# Reading a Nanobody Interface on an AlpA Family Regulator

A glutamate near the end of a long helix is the most distinctive feature of this site: an acidic side chain with a methionine beside it and a lysine close by, so that charge and grease must be satisfied together. The target is the AlpA family phage regulatory protein from Agarivorans sp. B2Z047, possibly a single domain of it. The binder is a nanobody, which reaches the target mainly through its three loops, CDR1, CDR2 and CDR3.

No binding was measured: structures and outcomes alike are computed by a structure prediction model.

Target sequence: MRFITLKEVLKKLSISRSALYLKIQTKQMPQPIKLGARRVAWLEHEIDEVIAILANGRSSDDIQRLVENQINTRKEMLIKMGLDQS

Starting binder sequence: QVQLVESGGGLVQAGGSLRLSCAASGRTSSIYAIGWFRQAPGKEREIVGAIGWISGFTYYADSVRGRVTISRDYAQNTVYLQMNSLKPEDTAVYYCAAINFDNLKGTLRPSGYDYWGQGTQVTVSS

Numbering runs straight along each chain. The distinctive glutamate is E76, with M77 and K80 as its neighbors. A second helix offers H45, E49 and I53, and R58 lies in the loop between the helices. In the starting design, CDR3 residue R109 forms a salt bridge with E76, L108 rests on T73 and E76, and CDR1 residue Y32 hydrogen-bonds to E49. This design is the first parent; each later one is compared with the parent of its moment.

## The edge of CDR2 and the tip of CDR3

Introducing F57Q and L104A into the binder is predicted to raise its affinity for the target, and the design becomes the new parent. In CDR2, F57 lies against D48 and E49; Q57 instead contacts H45 and hydrogen-bonds to its backbone. In CDR3, L104 leaves R65 and N69, while A104 touches E68 and makes a backbone hydrogen bond to N72. T107 also gains backbone bonds to T73 and E76. A polar side chain probably suits this edge better than an aromatic one beside two acids, but the two substitutions are not separated.

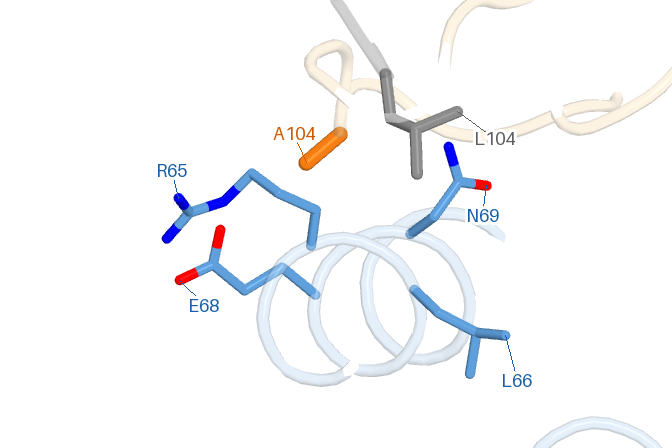
L104A, with the old side chain in gray, the new one in orange and target residues R65, L66, E68 and N69 in blue. Only one of the repeated predictions is pictured each time, with dashes for its possible hydrogen bonds; the text counts only contacts that most of the models share.

Variant D102F plus R109L is annotated by the model as strongly affinity-lowering, so the parent stays. Both positions are in CDR3. D102 only grazes the target's R65, whereas R109 lies against E76. The model settles on no reliable placement for the variant, so its new contacts cannot be read. A likely contributor is R109L, which takes a positive charge away from E76.

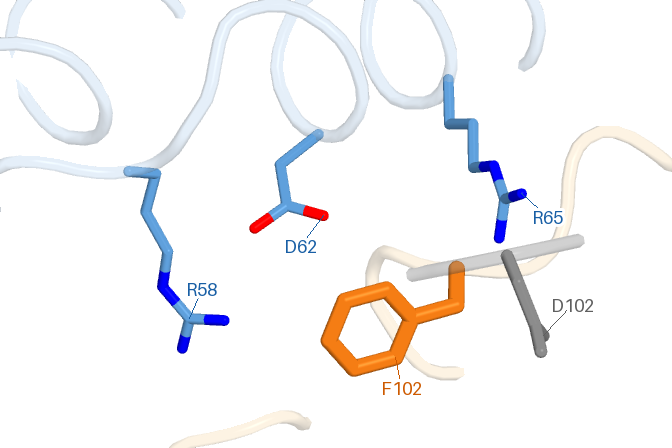
D102F, drawn with target residues R58, D62 and R65.

The model says that G106S and L108I together weaken the interface with the target, and the parent is kept. G106, in CDR3, sits lightly near N69, N72, T73 and E76, and S106 does the same. L108 covers T73, E76 and M77 and makes a backbone bond to E76; I108 keeps only E76 and M77. K105 gains a backbone bond to N69, but those from A104 to N72 and T107 to E76 disappear. The net loss of backbone hydrogen bonds may explain the decline.

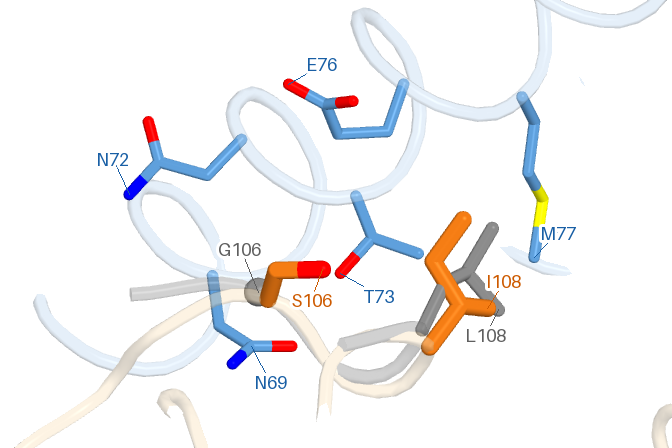
L108I and G106S, drawn with target residues N69, N72, T73, E76 and M77.

## CDR1 at E49, and T107 in CDR3

Under Y32H and T107D, predicted affinity for the target goes down sharply, and the parent is unchanged. In CDR1, Y32 hydrogen-bonds to E49 and rests on E49, L66 and N69. In CDR3, T107 bonds to T73 through its side chain and to T73 and E76 through its backbone. None of this can be traced in the variant, whose predicted position is unreliable. D107 would bring a negative charge close to E76, a plausible source of repulsion.

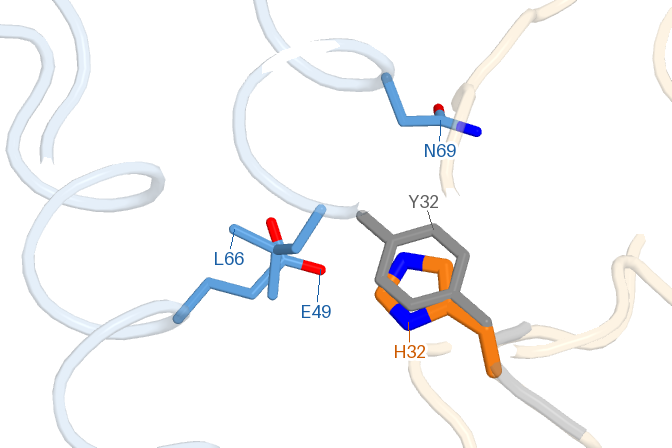
Y32H laid onto the parent's pose, with target residues E49, L66 and N69.

Benchmarked against the parent, the variant with Y32F and I54F is predicted to rank higher for binding, and it is carried forward. F32 loses the bond to E49 and has no steady contact with the target. In CDR2, I54 touches I53 and N56, while F54 shifts to N56 and R58. T107 gains a hydrogen bond to N69. These contacts do not clearly explain the improvement, since one aromatic ring has lost its partners altogether.

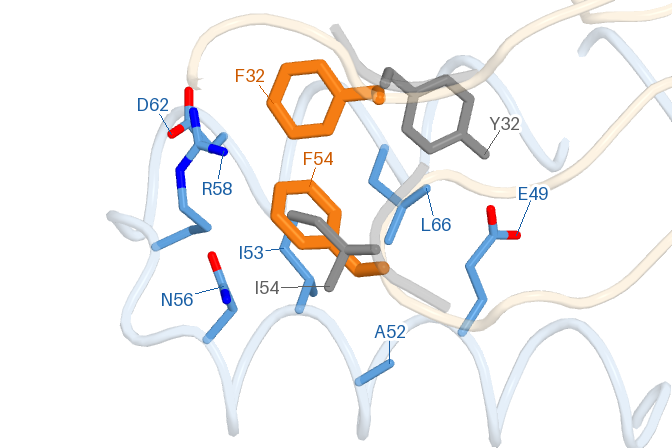
Y32F and I54F, drawn with target residues E49, A52, I53, N56, R58, D62 and L66.

Introducing I99L and T107F into the binder is predicted to lower its affinity for the target by a wide margin; the parent remains. I99, in CDR3, comes only loosely near N69. T107 does far more, with side-chain hydrogen bonds to N69 and T73 and backbone bonds to T73 and E76. The variant has no trustworthy modelled pose. Phenylalanine's side chain cannot hydrogen-bond as threonine's does, which probably matters here, though I99L may contribute.

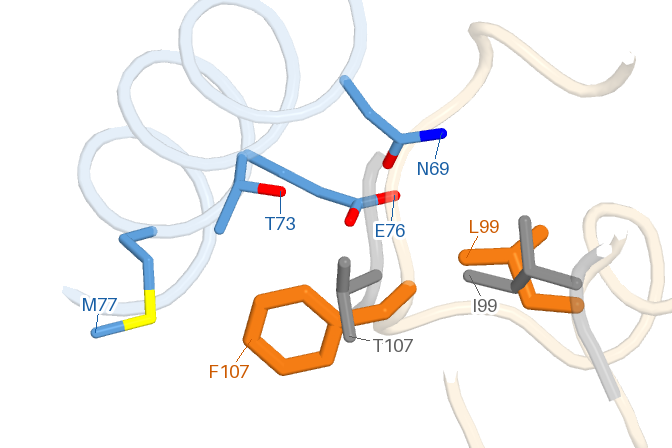
T107F and I99L, drawn with target residues N69, T73, E76 and M77.

## CDR3 from I99 to R109, and CDR2 beside it

Variant F101Y plus R109Y is annotated by the model as strongly affinity-lowering, and the parent stands. F101 lies against R65; Y101 makes a backbone hydrogen bond to R65 instead. R109 gives E76 both contact and a salt bridge, whereas Y109 touches E76 and K80 without one. The bonds from G106 and T107 to N69 also vanish. Tyrosine brings no positive charge to E76, a likely part of the loss, as with the earlier leucine.

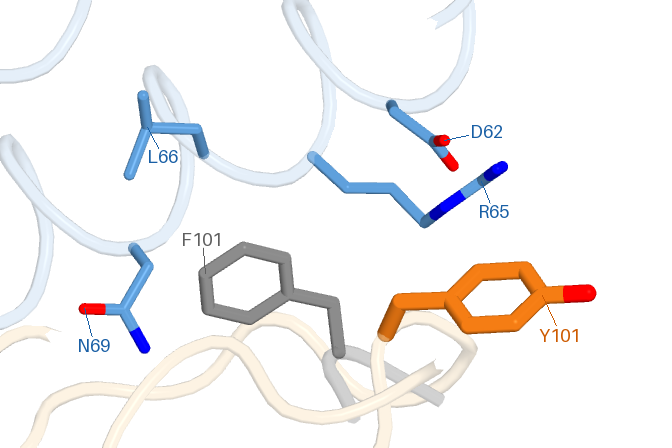
F101Y, drawn with target residues D62, R65, L66 and N69.

The model says that I99Y and G106D together greatly weaken the interface with the target, so the parent is retained. I99 is again a loose neighbor of N69, and G106 makes a backbone hydrogen bond to N69. The variant's own contacts are unresolved. Glycine has no side chain, so any replacement at 106 adds bulk where the loop runs close to the helix; that may be the difficulty, although I99Y adds bulk too.

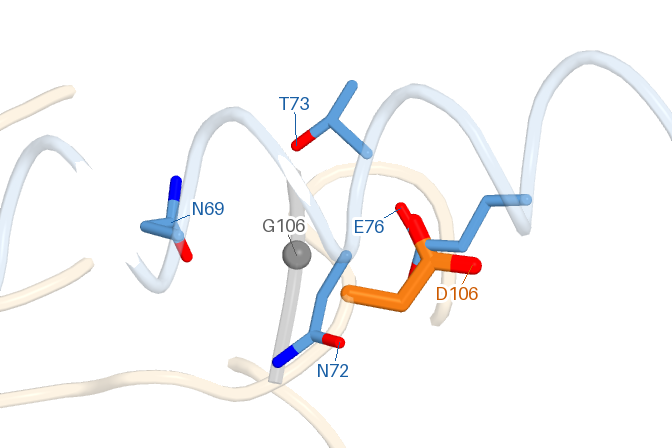
G106D laid onto the parent's pose, with target residues N69, N72, T73 and E76.

Under F54Y, S55T and G106V, predicted affinity for the target goes down sharply, and the parent does not change. In CDR2, F54 rests on N56 and R58, and S55 on E49; in CDR3, G106 holds its backbone bond to N69. With the variant, the model gives no dependable arrangement to compare. Added bulk at 106 is again a reasonable suspect, but three substitutions arrive together and none can be singled out.

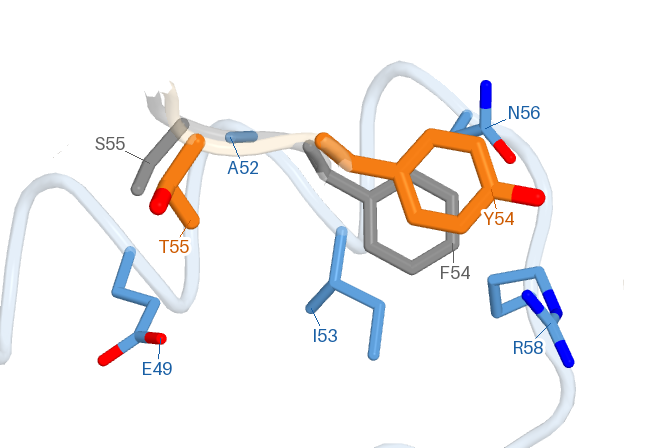
F54Y and S55T laid onto the parent's pose, with target residues E49, A52, I53, N56 and R58.

## Position 52, position 108 and the two glutamates

Benchmarked against the parent, the variant with G52K and L108K is predicted to rank lower for binding, and the parent is kept. In CDR2, G52 merely skirts E49, while K52 forms a salt bridge with it, hydrogen-bonds to N69 and touches L66. In CDR3, L108 covers T73, E76, M77 and K80 and has a backbone bond to E76; K108 keeps only a salt bridge with E76. Losing the greasy contact with M77 may outweigh what K52 adds.

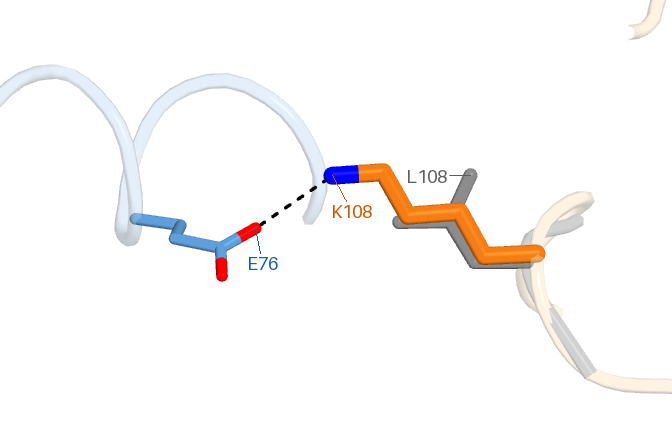
L108K, with the old binder laid onto the new pose and target residue E76.

Introducing S30T and G106K into the binder is predicted to lower its affinity for the target substantially, leaving the parent in place. S30, in CDR1, is a distant neighbor of R58, and G106 makes its backbone bond to N69. No firm pose emerges for the variant. Lysine's charge is opposite to that of aspartate, yet both fare badly at 106 in combination, so size seems a better common explanation than charge.

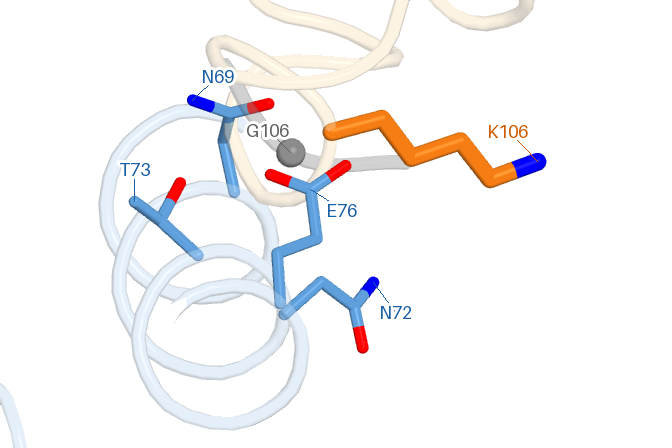
G106K laid onto the parent's pose, with target residues N69, N72, T73 and E76.

Variant Y59F plus L108P is annotated by the model as strongly affinity-lowering; the parent is not replaced. Y59, in CDR2, only approaches K80. L108 spans T73, E76, M77 and K80, with a backbone hydrogen bond to E76. What replaces these contacts is unclear, because the predicted complex is not reliable. Proline restricts the backbone just where the parent relies on it, which is the likelier problem, though Y59F is not tested apart.

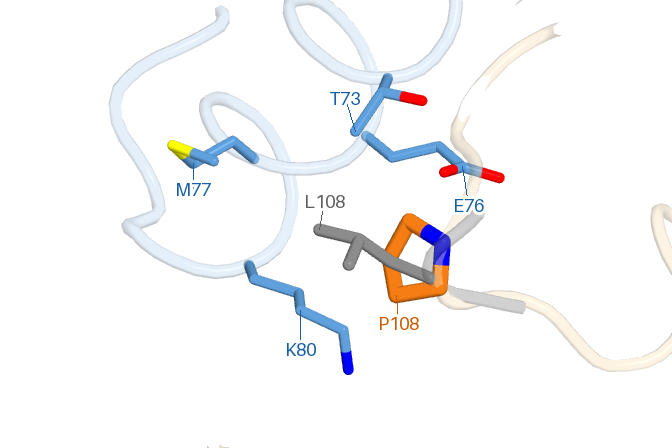
L108P laid onto the parent's pose, with target residues T73, E76, M77 and K80.

The model says that F32I, G52R and F54I together strengthen the interface with the target, and this design becomes the parent. I32 rests on L66, where F32 had no steady partner. R52 forms a salt bridge with E49 and hydrogen-bonds to N69. I54, the starting residue restored, meets E49 and I53 instead of N56 and R58. The binder shifts, bringing Q57 and Y59 onto M1 and S55 onto H45, while G106 and T107 lose their bonds to N69. Opposite charges at R52 and E49 probably help, but the three substitutions share the gain.

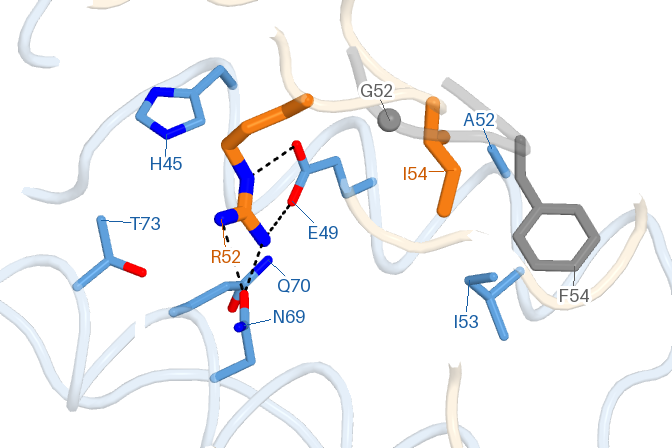
F54I and G52R, drawn with target residues H45, E49, A52, I53, N69, Q70 and T73.

## R109 at E76, and S29 at R58

Under N100S and R109K, predicted affinity for the target holds about steady, and the parent stays. Position 100, in CDR3, has no steady contact with the target as either asparagine or serine. K109 rests on E76 just as R109 does, and T107 regains a hydrogen bond to N69. Lysine preserves the positive charge facing E76, which fits the unchanged outcome.

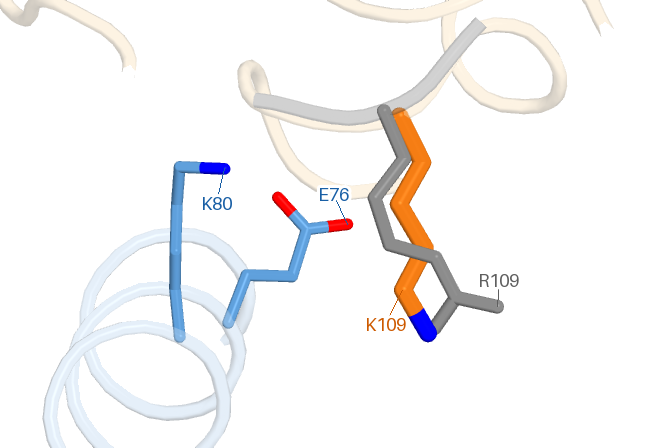
R109K, drawn with target residues E76 and K80.

Benchmarked against the parent, the variant with S29I and Q57R is predicted to rank lower for binding, and it is not carried forward. In CDR1, S29 makes a backbone hydrogen bond to R58; I29 is left with only a glancing approach. In CDR2, R57 covers M1 and H45 much as Q57 does, but Y59 loses M1. T107 gains a bond to N69. The lost bond to R58 may account for the decline, though Q57R is not excluded.

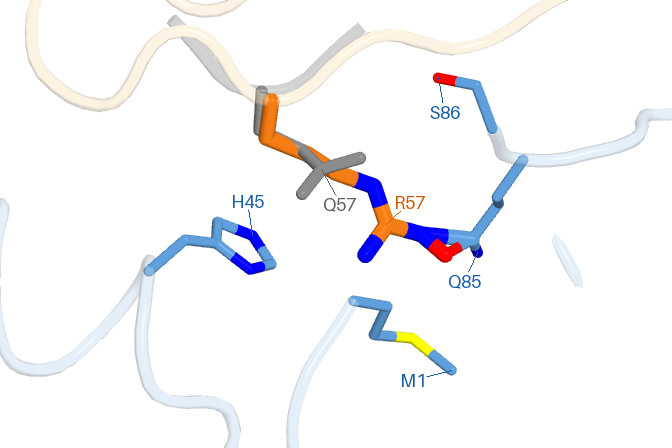
Q57R, drawn with target residues M1, H45, Q85 and S86.

Introducing S29Y and R52P into the binder is predicted to lower its affinity for the target by a large margin, so the parent persists. S29 contributes its backbone bond to R58, and R52 its salt bridge with E49 and hydrogen bond to N69. The variant cannot be placed with confidence. Proline has no charge to offer E49, a probable cause, but S29Y changes a second contact point.

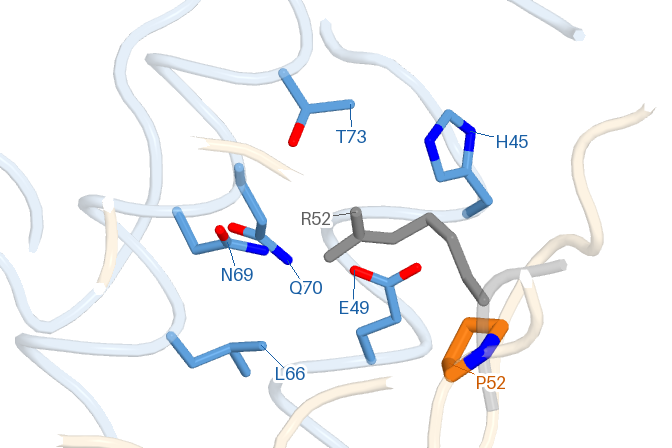
R52P, drawn with target residues H45, E49, L66, N69, Q70 and T73.

## CDR3 from D102 to P110, and R52 in CDR2

Variant D102N plus R109K plus P110E is annotated by the model as roughly affinity-preserving, and the parent is kept. All three positions are in CDR3. N102 stays as marginal to R65 as D102, and position 110 has no steady contact before or after. K109 still lies against E76, while T107 gains a bond to N69. Retained charge at 109 and quiet positions elsewhere are consistent with so little change.

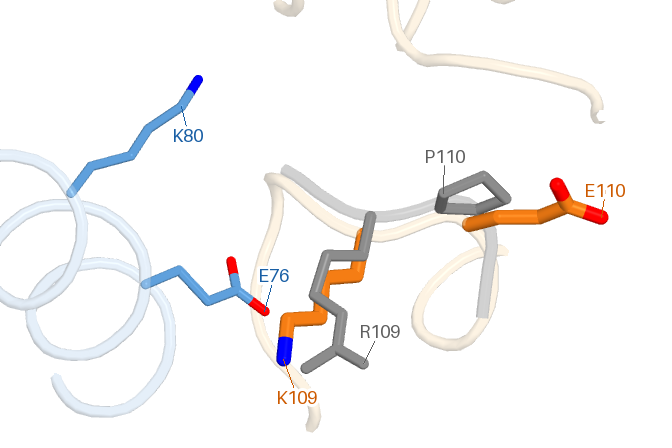
R109K and P110E, drawn with target residues E76 and K80.

The model says that K105N and L108Y together weaken the interface with the target; the parent holds its place. N105 keeps the backbone bond to N69 made by K105. Y108 keeps L108's contacts with T73, E76 and M77 and its backbone bond to E76, and adds K80. The one recorded loss is a backbone bond between A104 and N69. That is a thin explanation, and the contacts do not settle the matter.

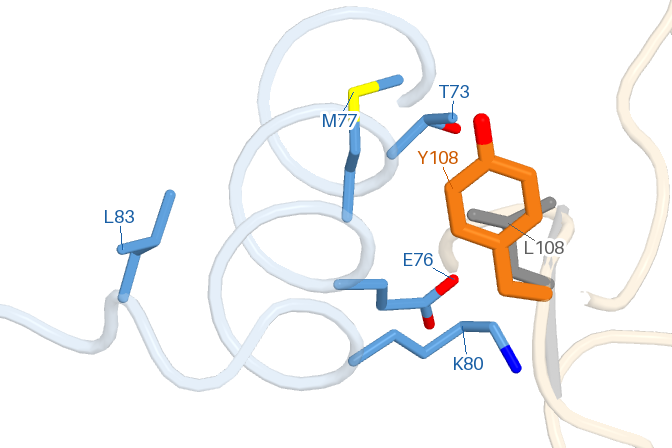
L108Y, drawn with target residues T73, E76, M77, K80 and L83.

Under R52G and G106D, predicted affinity for the target goes down sharply, and the parent is unchanged. R52 supplies the salt bridge with E49 and the bond to N69; G106 lies lightly along N69, N72, T73 and E76. The variant yields no pose worth interpreting. Glycine removes the charge that faces E49, and D106 again adds bulk in a tight place, so either could be responsible.

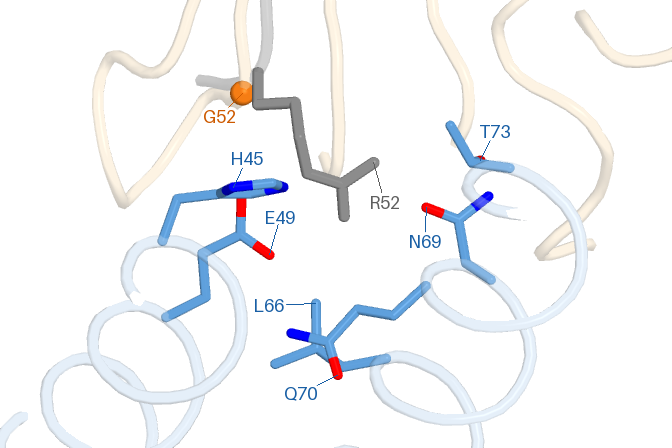
R52G, drawn with target residues H45, E49, L66, N69, Q70 and T73.

## The complete interface

The best design is therefore the parent created by F32I, G52R and F54I. Against the starting binder it carries Y32I, G52R, F57Q and L104A, and its predicted binding is far better.

Final binder sequence: QVQLVESGGGLVQAGGSLRLSCAASGRTSSIIAIGWFRQAPGKEREIVGAIRWISGQTYYADSVRGRVTISRDYAQNTVYLQMNSLKPEDTAVYYCAAINFDNAKGTLRPSGYDYWGQGTQVTVSS

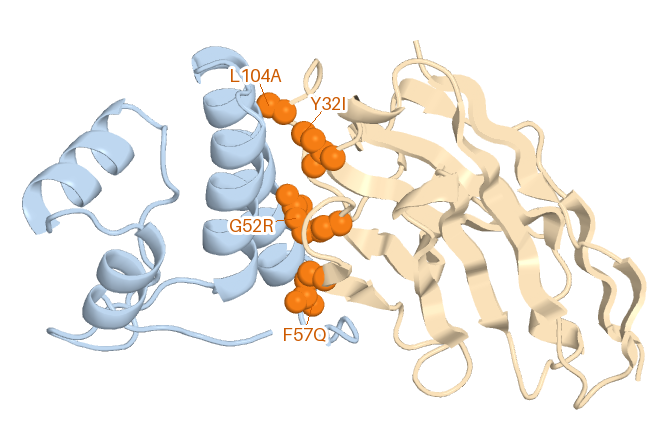
The whole final complex, with the target in pale blue, the binder in pale orange and the side chains that differ from the start as orange spheres.

## What this target wants from a binder

The predictions favor a positive side chain at each glutamate. At 109, arginine and lysine both serve E76, while leucine and tyrosine appear only in designs that fall sharply. At 52, arginine pairs with E49 in the best design. Lysine makes the same salt bridge, but its design also carries L108K and declines.

Between these charges, the CDR3 loop should stay compact and keep its backbone bonds. Glycine is favored at 106: serine, aspartate, valine and lysine all accompany losses. Threonine is favored at 107, where aspartate and phenylalanine do badly. Leucine is favored at 108, against T73, E76 and M77; isoleucine, lysine, tyrosine and proline all come with declines. Every one of these substitutions has a partner, so the pattern is suggestive rather than proven.

Around this core, small alanine at 104 and polar glutamine at 57 arrive together with a gain. Isoleucine at 32 and 54 gives L66 and I53 greasy partners in the best design, although phenylalanine at both positions also accompanies an improvement. Serine at 29 is worth keeping for its backbone bond to R58. Positions 100, 102 and 110 look tolerant of N100S, D102N and P110E, but D102F appears in a poor design.

The features to avoid are lost charge at 52 or 109, bulk at 106, and proline at 52 or 108. One weakness remains untested: the binder's framework residue D62 sits near the target's D84, where two like charges may repel.